# Side-chain changes in a nanobody against type III pantothenate kinase

The starting design is a nanobody (VHH) modelled against type III pantothenate kinase from Arenimonas. All structures and binding changes described here are computed, not measured.

Target: MADILIDSGNSRLKLARREPVGWQRVAALDFDDAHALEQALAVLAAPDVERVFLASVSKGWRAERLDYLLSGLRVPVHPIESMAEIGRLRVAYAQPRQLGVDRFLALLAASDDARDCLLLSFGSALTVDALAADGRHLGGLIAPSPAFQWQAMRDRFPGLFERQGDAGLLADNTADALATGIRHQLLGMLQRVLDGAFGGAEVPVLVGGGDAGIWLPQLPGRVEAAPDLVFLGMLRYIELNGA

Starting binder: QVQLQESGGGLVAAGGSLRLSCAASGNNLDNFLFGWYRQAPGKERELVASILGRFFKEYADSVKGRFTISRDNAKNTVYLAMASLKPEDTAVYYCAAVDYEESDGPFGSEEAYDYWGQGTQVTVSS

Predicted starting complex, target first:
Amino acid sequence: MADILIDSGNSRLKLARREPVGWQRVAALDFDDAHALEQALAVLAAPDVERVFLASVSKGWRAERLDYLLSGLRVPVHPIESMAEIGRLRVAYAQPRQLGVDRFLALLAASDDARDCLLLSFGSALTVDALAADGRHLGGLIAPSPAFQWQAMRDRFPGLFERQGDAGLLADNTADALATGIRHQLLGMLQRVLDGAFGGAEVPVLVGGGDAGIWLPQLPGRVEAAPDLVFLGMLRYIELNGA
Amino acid sequence: QVQLQESGGGLVAAGGSLRLSCAASGNNLDNFLFGWYRQAPGKERELVASILGRFFKEYADSVKGRFTISRDNAKNTVYLAMASLKPEDTAVYYCAAVDYEESDGPFGSEEAYDYWGQGTQVTVSS
Repeated sequence: MADILIDSGNSRLKLARREPVGWQRVAALDFDDAHALEQALAVLAAPDVERVFLASVSKGWRAERLDYLLSGLRVPVHPIESMAEIGRLRVAYAQPRQLGVDRFLALLAASDDARDCLLLSFGSALTVDALAADGRHLGGLIAPSPAFQWQAMRDRFPGLFERQGDAGLLADNTADALATGIRHQLLGMLQRVLDGAFGGAEVPVLVGGGDAGIWLPQLPGRVEAAPDLVFLGMLRYIELNGA
Repeated sequence: QVQLQESGGGLVAAGGSLRLSCAASGNNLDNFLFGWYRQAPGKERELVASILGRFFKEYADSVKGRFTISRDNAKNTVYLAMASLKPEDTAVYYCAAVDYEESDGPFGSEEAYDYWGQGTQVTVSS
């Protein structure tokens, strides 16, 4: 007997399978892939699937395709929504539903650990959230991700940024200058949060998202890889609500 | 290559406490998933507790509230603190590990783990 967990973002559809004895990643699908929905259906329609849990920040046609797929299922679909509190977690937003469910679930997963920390996520946007040891979410920020910034500059200036440059302190060519600016924006922003959050105390930075591997070696502070935070948050959510 | 060595087992009276240790050796263990499994005579091996990094912990229902898993990153050692021990906790306890990013799962199942220790006996007398 199994649950399917869906993490639906702005570019990717991720699926995991949860059973009484464990869980596993089963698909990471590009919404632009012509066969993505067919592959997702194969996972969702497996005969031992009893429930589907949905965490979605998808909008527009991606949300519509997902809704169409889910409407044909014979099993219950439980949408997860951000909440003011669950378990130890206490969300900072005055209107908790405005916090993206992906950020909410990542905070829930991290709240098991009684440590002050920052969560840095490389998704479609770059996000940072501060979590206190007692489970209080202290707020966060949203910024354009490095990948988004790169694409926006290439789109705005066709032909100018065809070569990906190397970041340094300052650059003497156009490709390196863009790479340098993107890197300084990320590291400078993170350092500013590290300097001010928690009274300047050194705290771990939990790093997740698709580009985490690229940036982990370059980040300041005490960084820890934190893969699958959204899925891990969904596991905790189900445990706290399904008892 | 990862090697695991359990210690801390022994005989204890019901209601007592023990602390198991799993010393891990190898490179790049920070993102490893570690688990404690146990096998009672005539029974299948079962998950007791697991820890991913330092931030995500899971427990079997039968031990929740009594056992605590933890990890000392500096020593590459994973601990299982066992309290309020019962005769049904009598088993050989095994430490297991896997590189989380390289594993296909299912996480929680023993088949997800690549590395196993030799086990340490815990016996709880009535």

Numbering runs sequentially along each chain and follows no antibody scheme. In CDR2, the binder's F55 and F56 lie against a largely nonpolar target surface formed by A109, A226, L229 and L232. In CDR3, F107 pairs backbone to backbone with the target's strand residue W23, while Y100 reaches R25, P227 and D228. Each step makes one or more swaps in the parent sequence, the best design up to that point.

## 1. Y100->W

The binder's Y100 rests on target P227 and D228, hydrogen-bonding to D228 and, through the backbone, to R25. As long as Y100->W is included, the binder is predicted to fall far short of the parent sequence. No reliable pose emerges, possibly because the larger indole fits this site poorly.

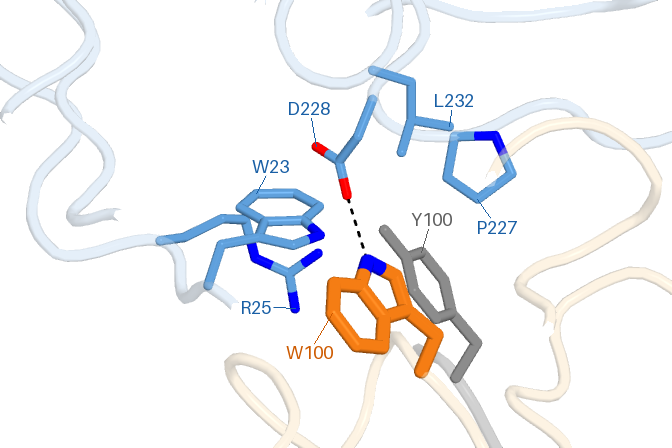
Y100->W near target W23, R25, P227, D228 and L232, with the old side chain gray, the new one orange and the target blue. Dashes in these pictures mark polar contacts in a single prediction; the text follows the consensus of the predictions, so the two can differ.

## 2. S103->A

S103, in CDR3, makes a backbone hydrogen bond to target R25. The S103->A variant seems, in the model, to bind far less strongly than the parent sequence. Its placement is uncertain. Alanine retains the backbone, so the listed contact offers no explanation; a polar side chain may help shape the loop.

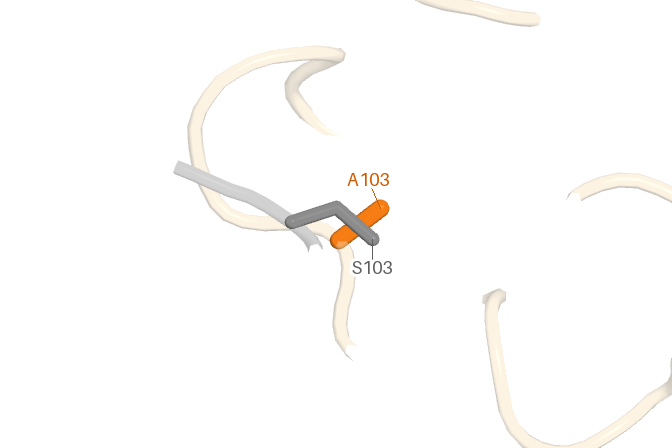
S103->A, with no target residue close enough to be drawn.

## 3. G53->F

G53, in CDR2, has no stable contact with the target. The modelled complex suggests that G53->F tightens binding, and this variant becomes the parent sequence.

The new ring lies on target A226, P227 and L232, probably covering nonpolar surface that glycine cannot reach. Its neighbours adjust: binder L52 meets L232, while F55 leaves A226 and L232 and gains A110.

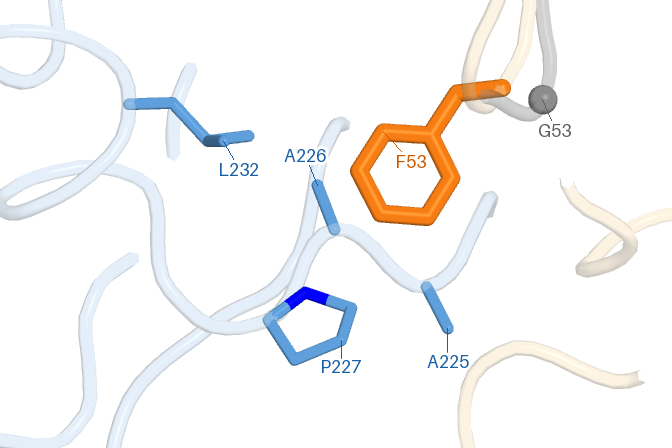
G53->F beside target A225, A226, P227 and L232.

## 4. G105->D

G105, in CDR3, only grazes target W23 and Q24. Predicted affinity for the G105->D variant drops sharply, and the model cannot place the binder with confidence. The loop may need glycine's backbone freedom, or lack room for a side chain here.

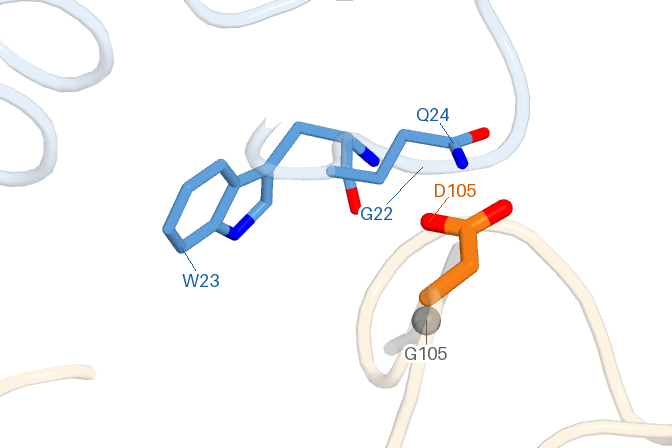
G105->D, overlaid on the parent's pose, near target G22, W23 and Q24.

## 5. Y100->W

With F53 present, binder Y100 touches target W23, P227 and D228 and hydrogen-bonds to R25 and D228. In terms of predicted binding, Y100->W makes the binder far inferior to the parent sequence.

This time a pose forms. Tryptophan keeps the packing and the D228 bond, though its bond to R25 is through the backbone, and binder E58 gains a salt bridge to target R236. These modest differences do not readily explain so large a loss.

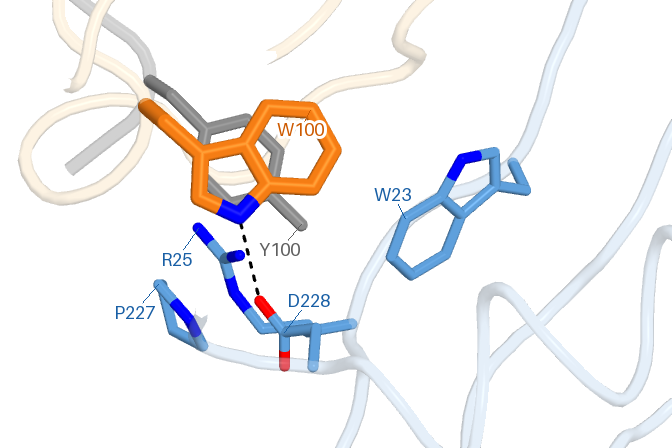
Y100->W among target W23, R25, P227 and D228.

## 6. S103->N, P106->F and E110->P

In CDR3, S103 has its backbone bond to target R25, P106 touches Q24, and E110 makes no lasting contact. With all three swaps included, the binder is expected to outbind the parent sequence, and they are carried forward.

N103 keeps the R25 bond, P110 stays clear of the target, and F106 spreads over E19, V21, G22, W23 and Q24. Elsewhere, binder L47 meets V21, R54 trades a salt bridge with E224 for one with D113, and F56 and K57 release R236. The ring's broad coverage is a plausible source of the gain, but this step cannot separate the swaps.

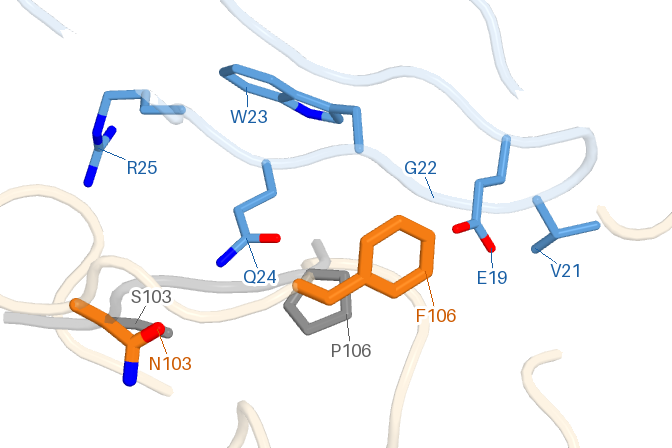
P106->F and S103->N along target E19, V21, G22, W23, Q24 and R25.

## 7. Y100->K

Binder Y100 now lies against target W23, R25, P227 and D228, still hydrogen-bonded to R25 and D228. It seems from the prediction that the Y100->K variant binds much less strongly than the parent sequence. No dependable pose results. Lysine could in principle pair with D228, but it lacks a flat ring and brings positive charge near R25.

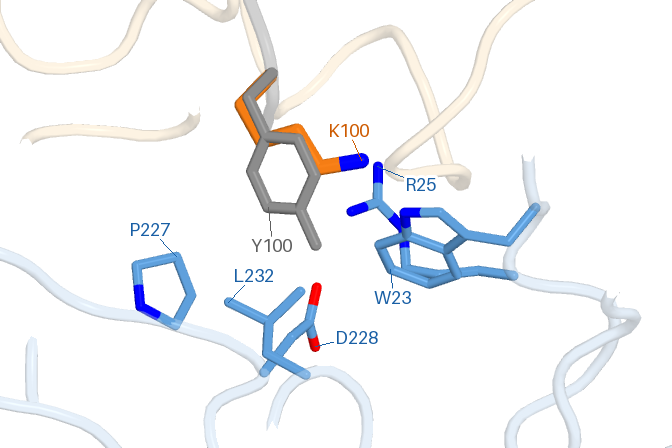
Y100->K, overlaid on the parent's pose, near target W23, R25, P227, D228 and L232.

## 8. F56->A, Y100->D and F106->D

Binder F56 touches target L232 and L235, Y100 sits between R25 and D228, and F106 covers the stretch from E19 to Q24. The model suggests that these swaps greatly loosen binding, and it finds no convincing pose. Aromatic packing is removed in both loops, and the aspartates could be repelled by target D228 and E19, but the blame cannot be apportioned.

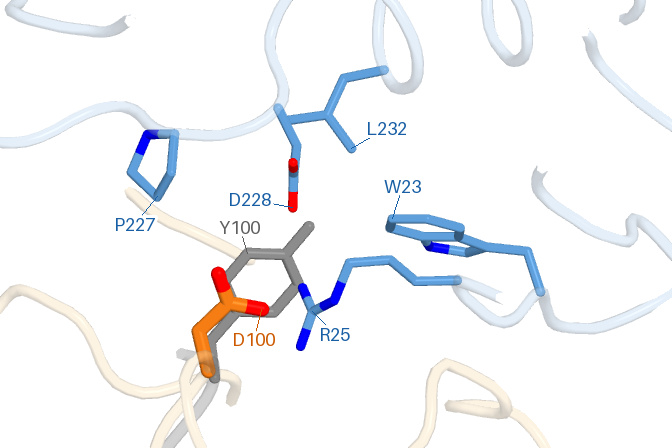
Y100->D, overlaid on the parent's pose, near target W23, R25, P227, D228 and L232.

## 9. R54->Y, F55->K and F107->Y

Binder R54 forms a salt bridge with target D113 and leans on R115. F55 contacts A109, A110, D112, D113 and L229, while F107 lies on W23 and R25. Predicted affinity for the combined variant falls steeply.

Y54 turns to A226, L229 and L232, and binder F53 loses L232. K55 touches only D113, while Y107 keeps the backbone pairing with W23 and hydrogen-bonds to R25. Losing the salt bridge and the F55 ring may outweigh the new contacts, although no swap is isolated.

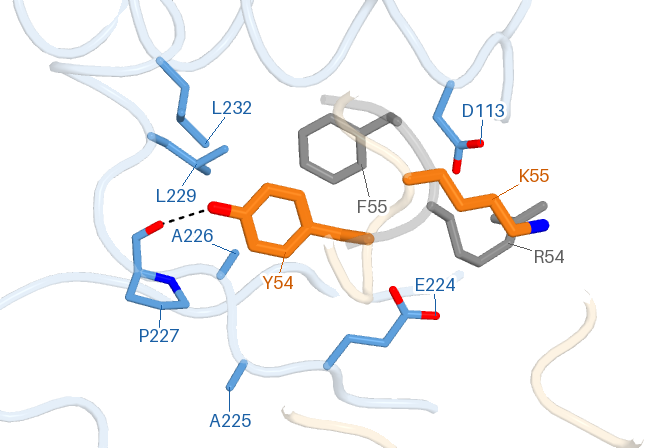
R54->Y and F55->K near target D113, E224, A225, A226, P227, L229 and L232.

## 10. F106->L

The binder's F106 spans target E19 and V21 through Q24. For binding the target, F106->L presumably leaves the binder inferior to the parent sequence, as modelled. Leucine keeps the other contacts but misses V21, and a regained backbone bond from binder K57 to R236 does not compensate. The site appears to reward a ring's reach as well as its nonpolar character.

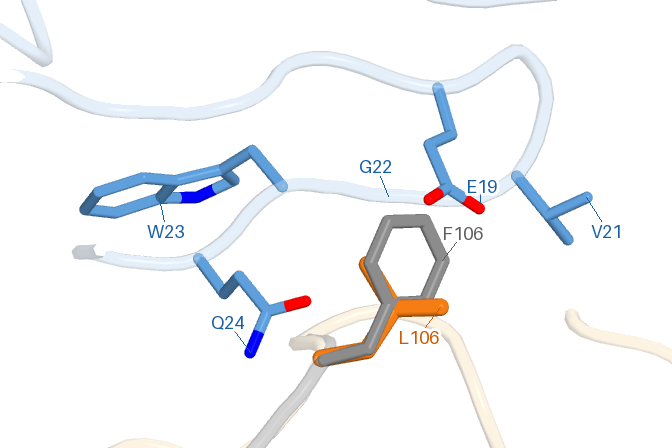
F106->L beside target E19, V21, G22, W23 and Q24.

## 11. F56->V

F56, in CDR2, rests on the target's helical L232 and L235. As long as F56->V is included, the binder is expected to underperform the parent sequence. Valine touches L232 alone, and binder Y100 stops packing against R25. The shorter side chain is probably unable to span both leucines.

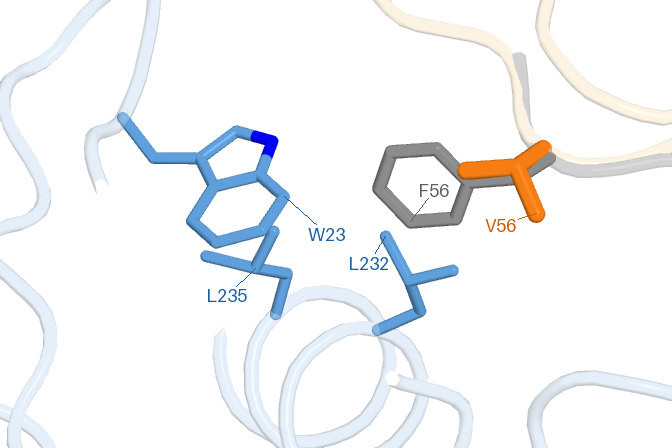
F56->V near target W23, L232 and L235.

## 12. E102->T, G105->Y and F106->Y

In CDR3, E102 has no persistent contact, G105 skims target W23 and Q24, and F106 covers E19 and V21 through Q24. This variant seems to bind far more weakly than the parent sequence in the model.

T102 remains uninvolved and Y105 meets W23, but Y106 retains only Q24, to which it hydrogen-bonds. Binder Y100 loses a hydrogen bond to R25, and R54 switches from D113 to E224. Adjacent tyrosines may reshape the loop, though their separate effects are unknown.

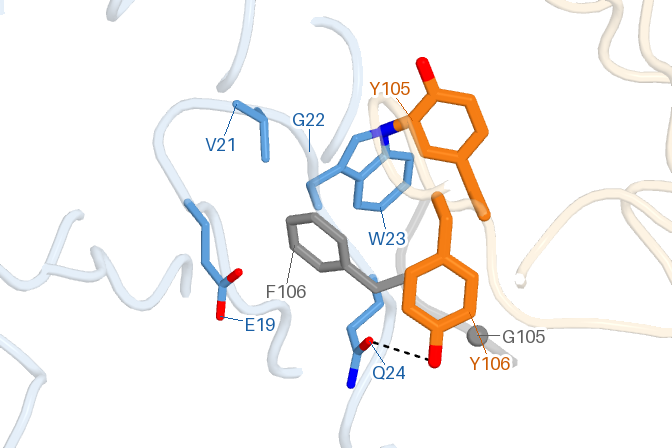
F106->Y and G105->Y near target E19, V21, G22, W23 and Q24.

## 13. F53->G

Binder F53 covers target A226, P227 and L232. The modelled complex suggests that F53->G loosens binding considerably. Glycine holds none of these contacts, and although binder F55 returns to L232, the L47–V21, L52–L232 and R54–D113 contacts disappear. Together with step 3, this suggests that the ring both supplies packing and positions its neighbours.

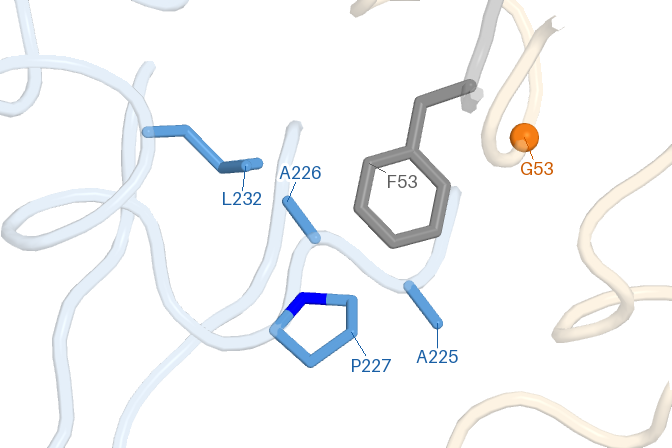
F53->G beside target A225, A226, P227 and L232.

## 14. E58->Q

E58, in CDR2, only brushes target G22 and W23. Predicted affinity for the E58->Q variant goes up, and it becomes the parent sequence. Glutamine touches the same residues just as lightly, so contacts do not explain the gain. A neutral amide may be less costly than a charge at the interface's edge.

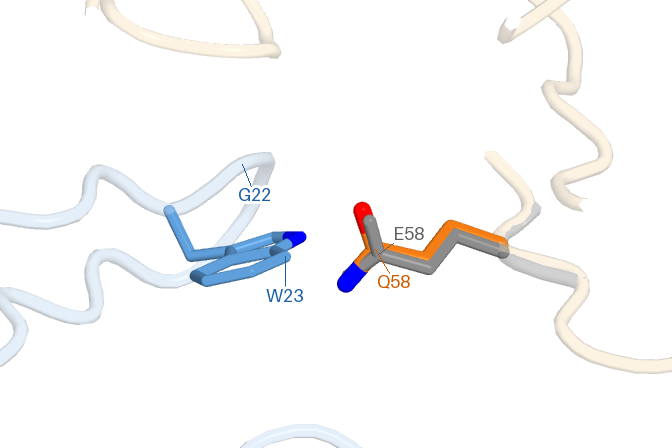
E58->Q near target G22 and W23.

## 15. R54->H, E101->S and F106->N

Binder R54 pairs with target D113, E101 touches P227, and F106 lies across E19 and V21 through Q24. In terms of predicted binding, these swaps leave the binder far below the parent sequence.

H54 touches R115 but forms no salt bridge, and S101 loses P227. N106 hydrogen-bonds to E19 and the W23 backbone but gives up V21. The new polar bonds apparently cannot offset the combined losses, none of which is tested alone here.

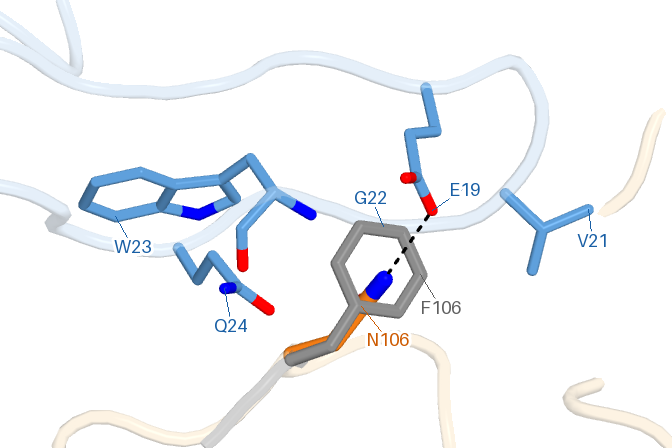
F106->N beside target E19, V21, G22, W23 and Q24.

## The resulting design and the target's preferences

The best design is that of step 14, carrying G53->F, E58->Q, S103->N, P106->F and E110->P. It is predicted to bind far better than the start, with a confidently modelled interface.

Final binder: QVQLQESGGGLVAAGGSLRLSCAASGNNLDNFLFGWYRQAPGKERELVASILFRFFKQYADSVKGRFTISRDNAKNTVYLAMASLKPEDTAVYYCAAVDYEENDGFFGSPEAYDYWGQGTQVTVSS

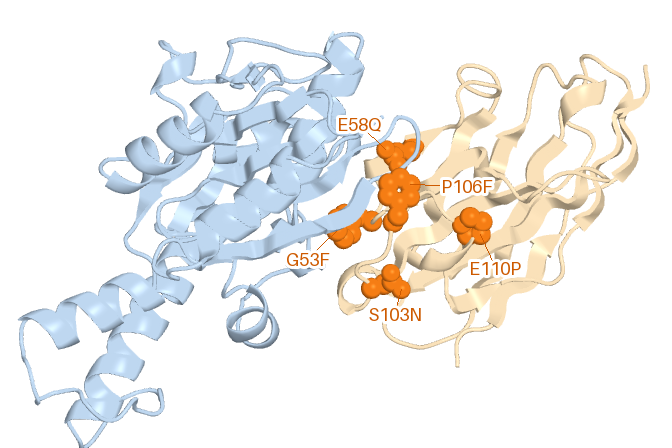
The final complex, with the target pale blue, the binder pale orange and side chains that differ from the start as orange spheres.

In CDR2, the predictions favor large nonpolar rings: F53 over target A226, P227 and L232, and F56 across L232 and L235. Shrinking either lowers predicted binding. F55 against A109, A110 and L229, and R54 paired with D113, also look worth keeping, though they are changed only in combinations. At binder position 58, glutamine is favored over glutamate.

In CDR3, the predictions favor Y100 between target R25 and D228, and F106 reaching V21, while F107 maintains the backbone pairing with W23. The better designs keep glycine at 105 and a polar serine or asparagine at 103. The swaps to avoid are tryptophan or lysine at 100, alanine at 103, aspartate at 105 and leucine at 106. Every combination that trades an interface ring for a polar or charged side chain is also predicted to bind far more weakly.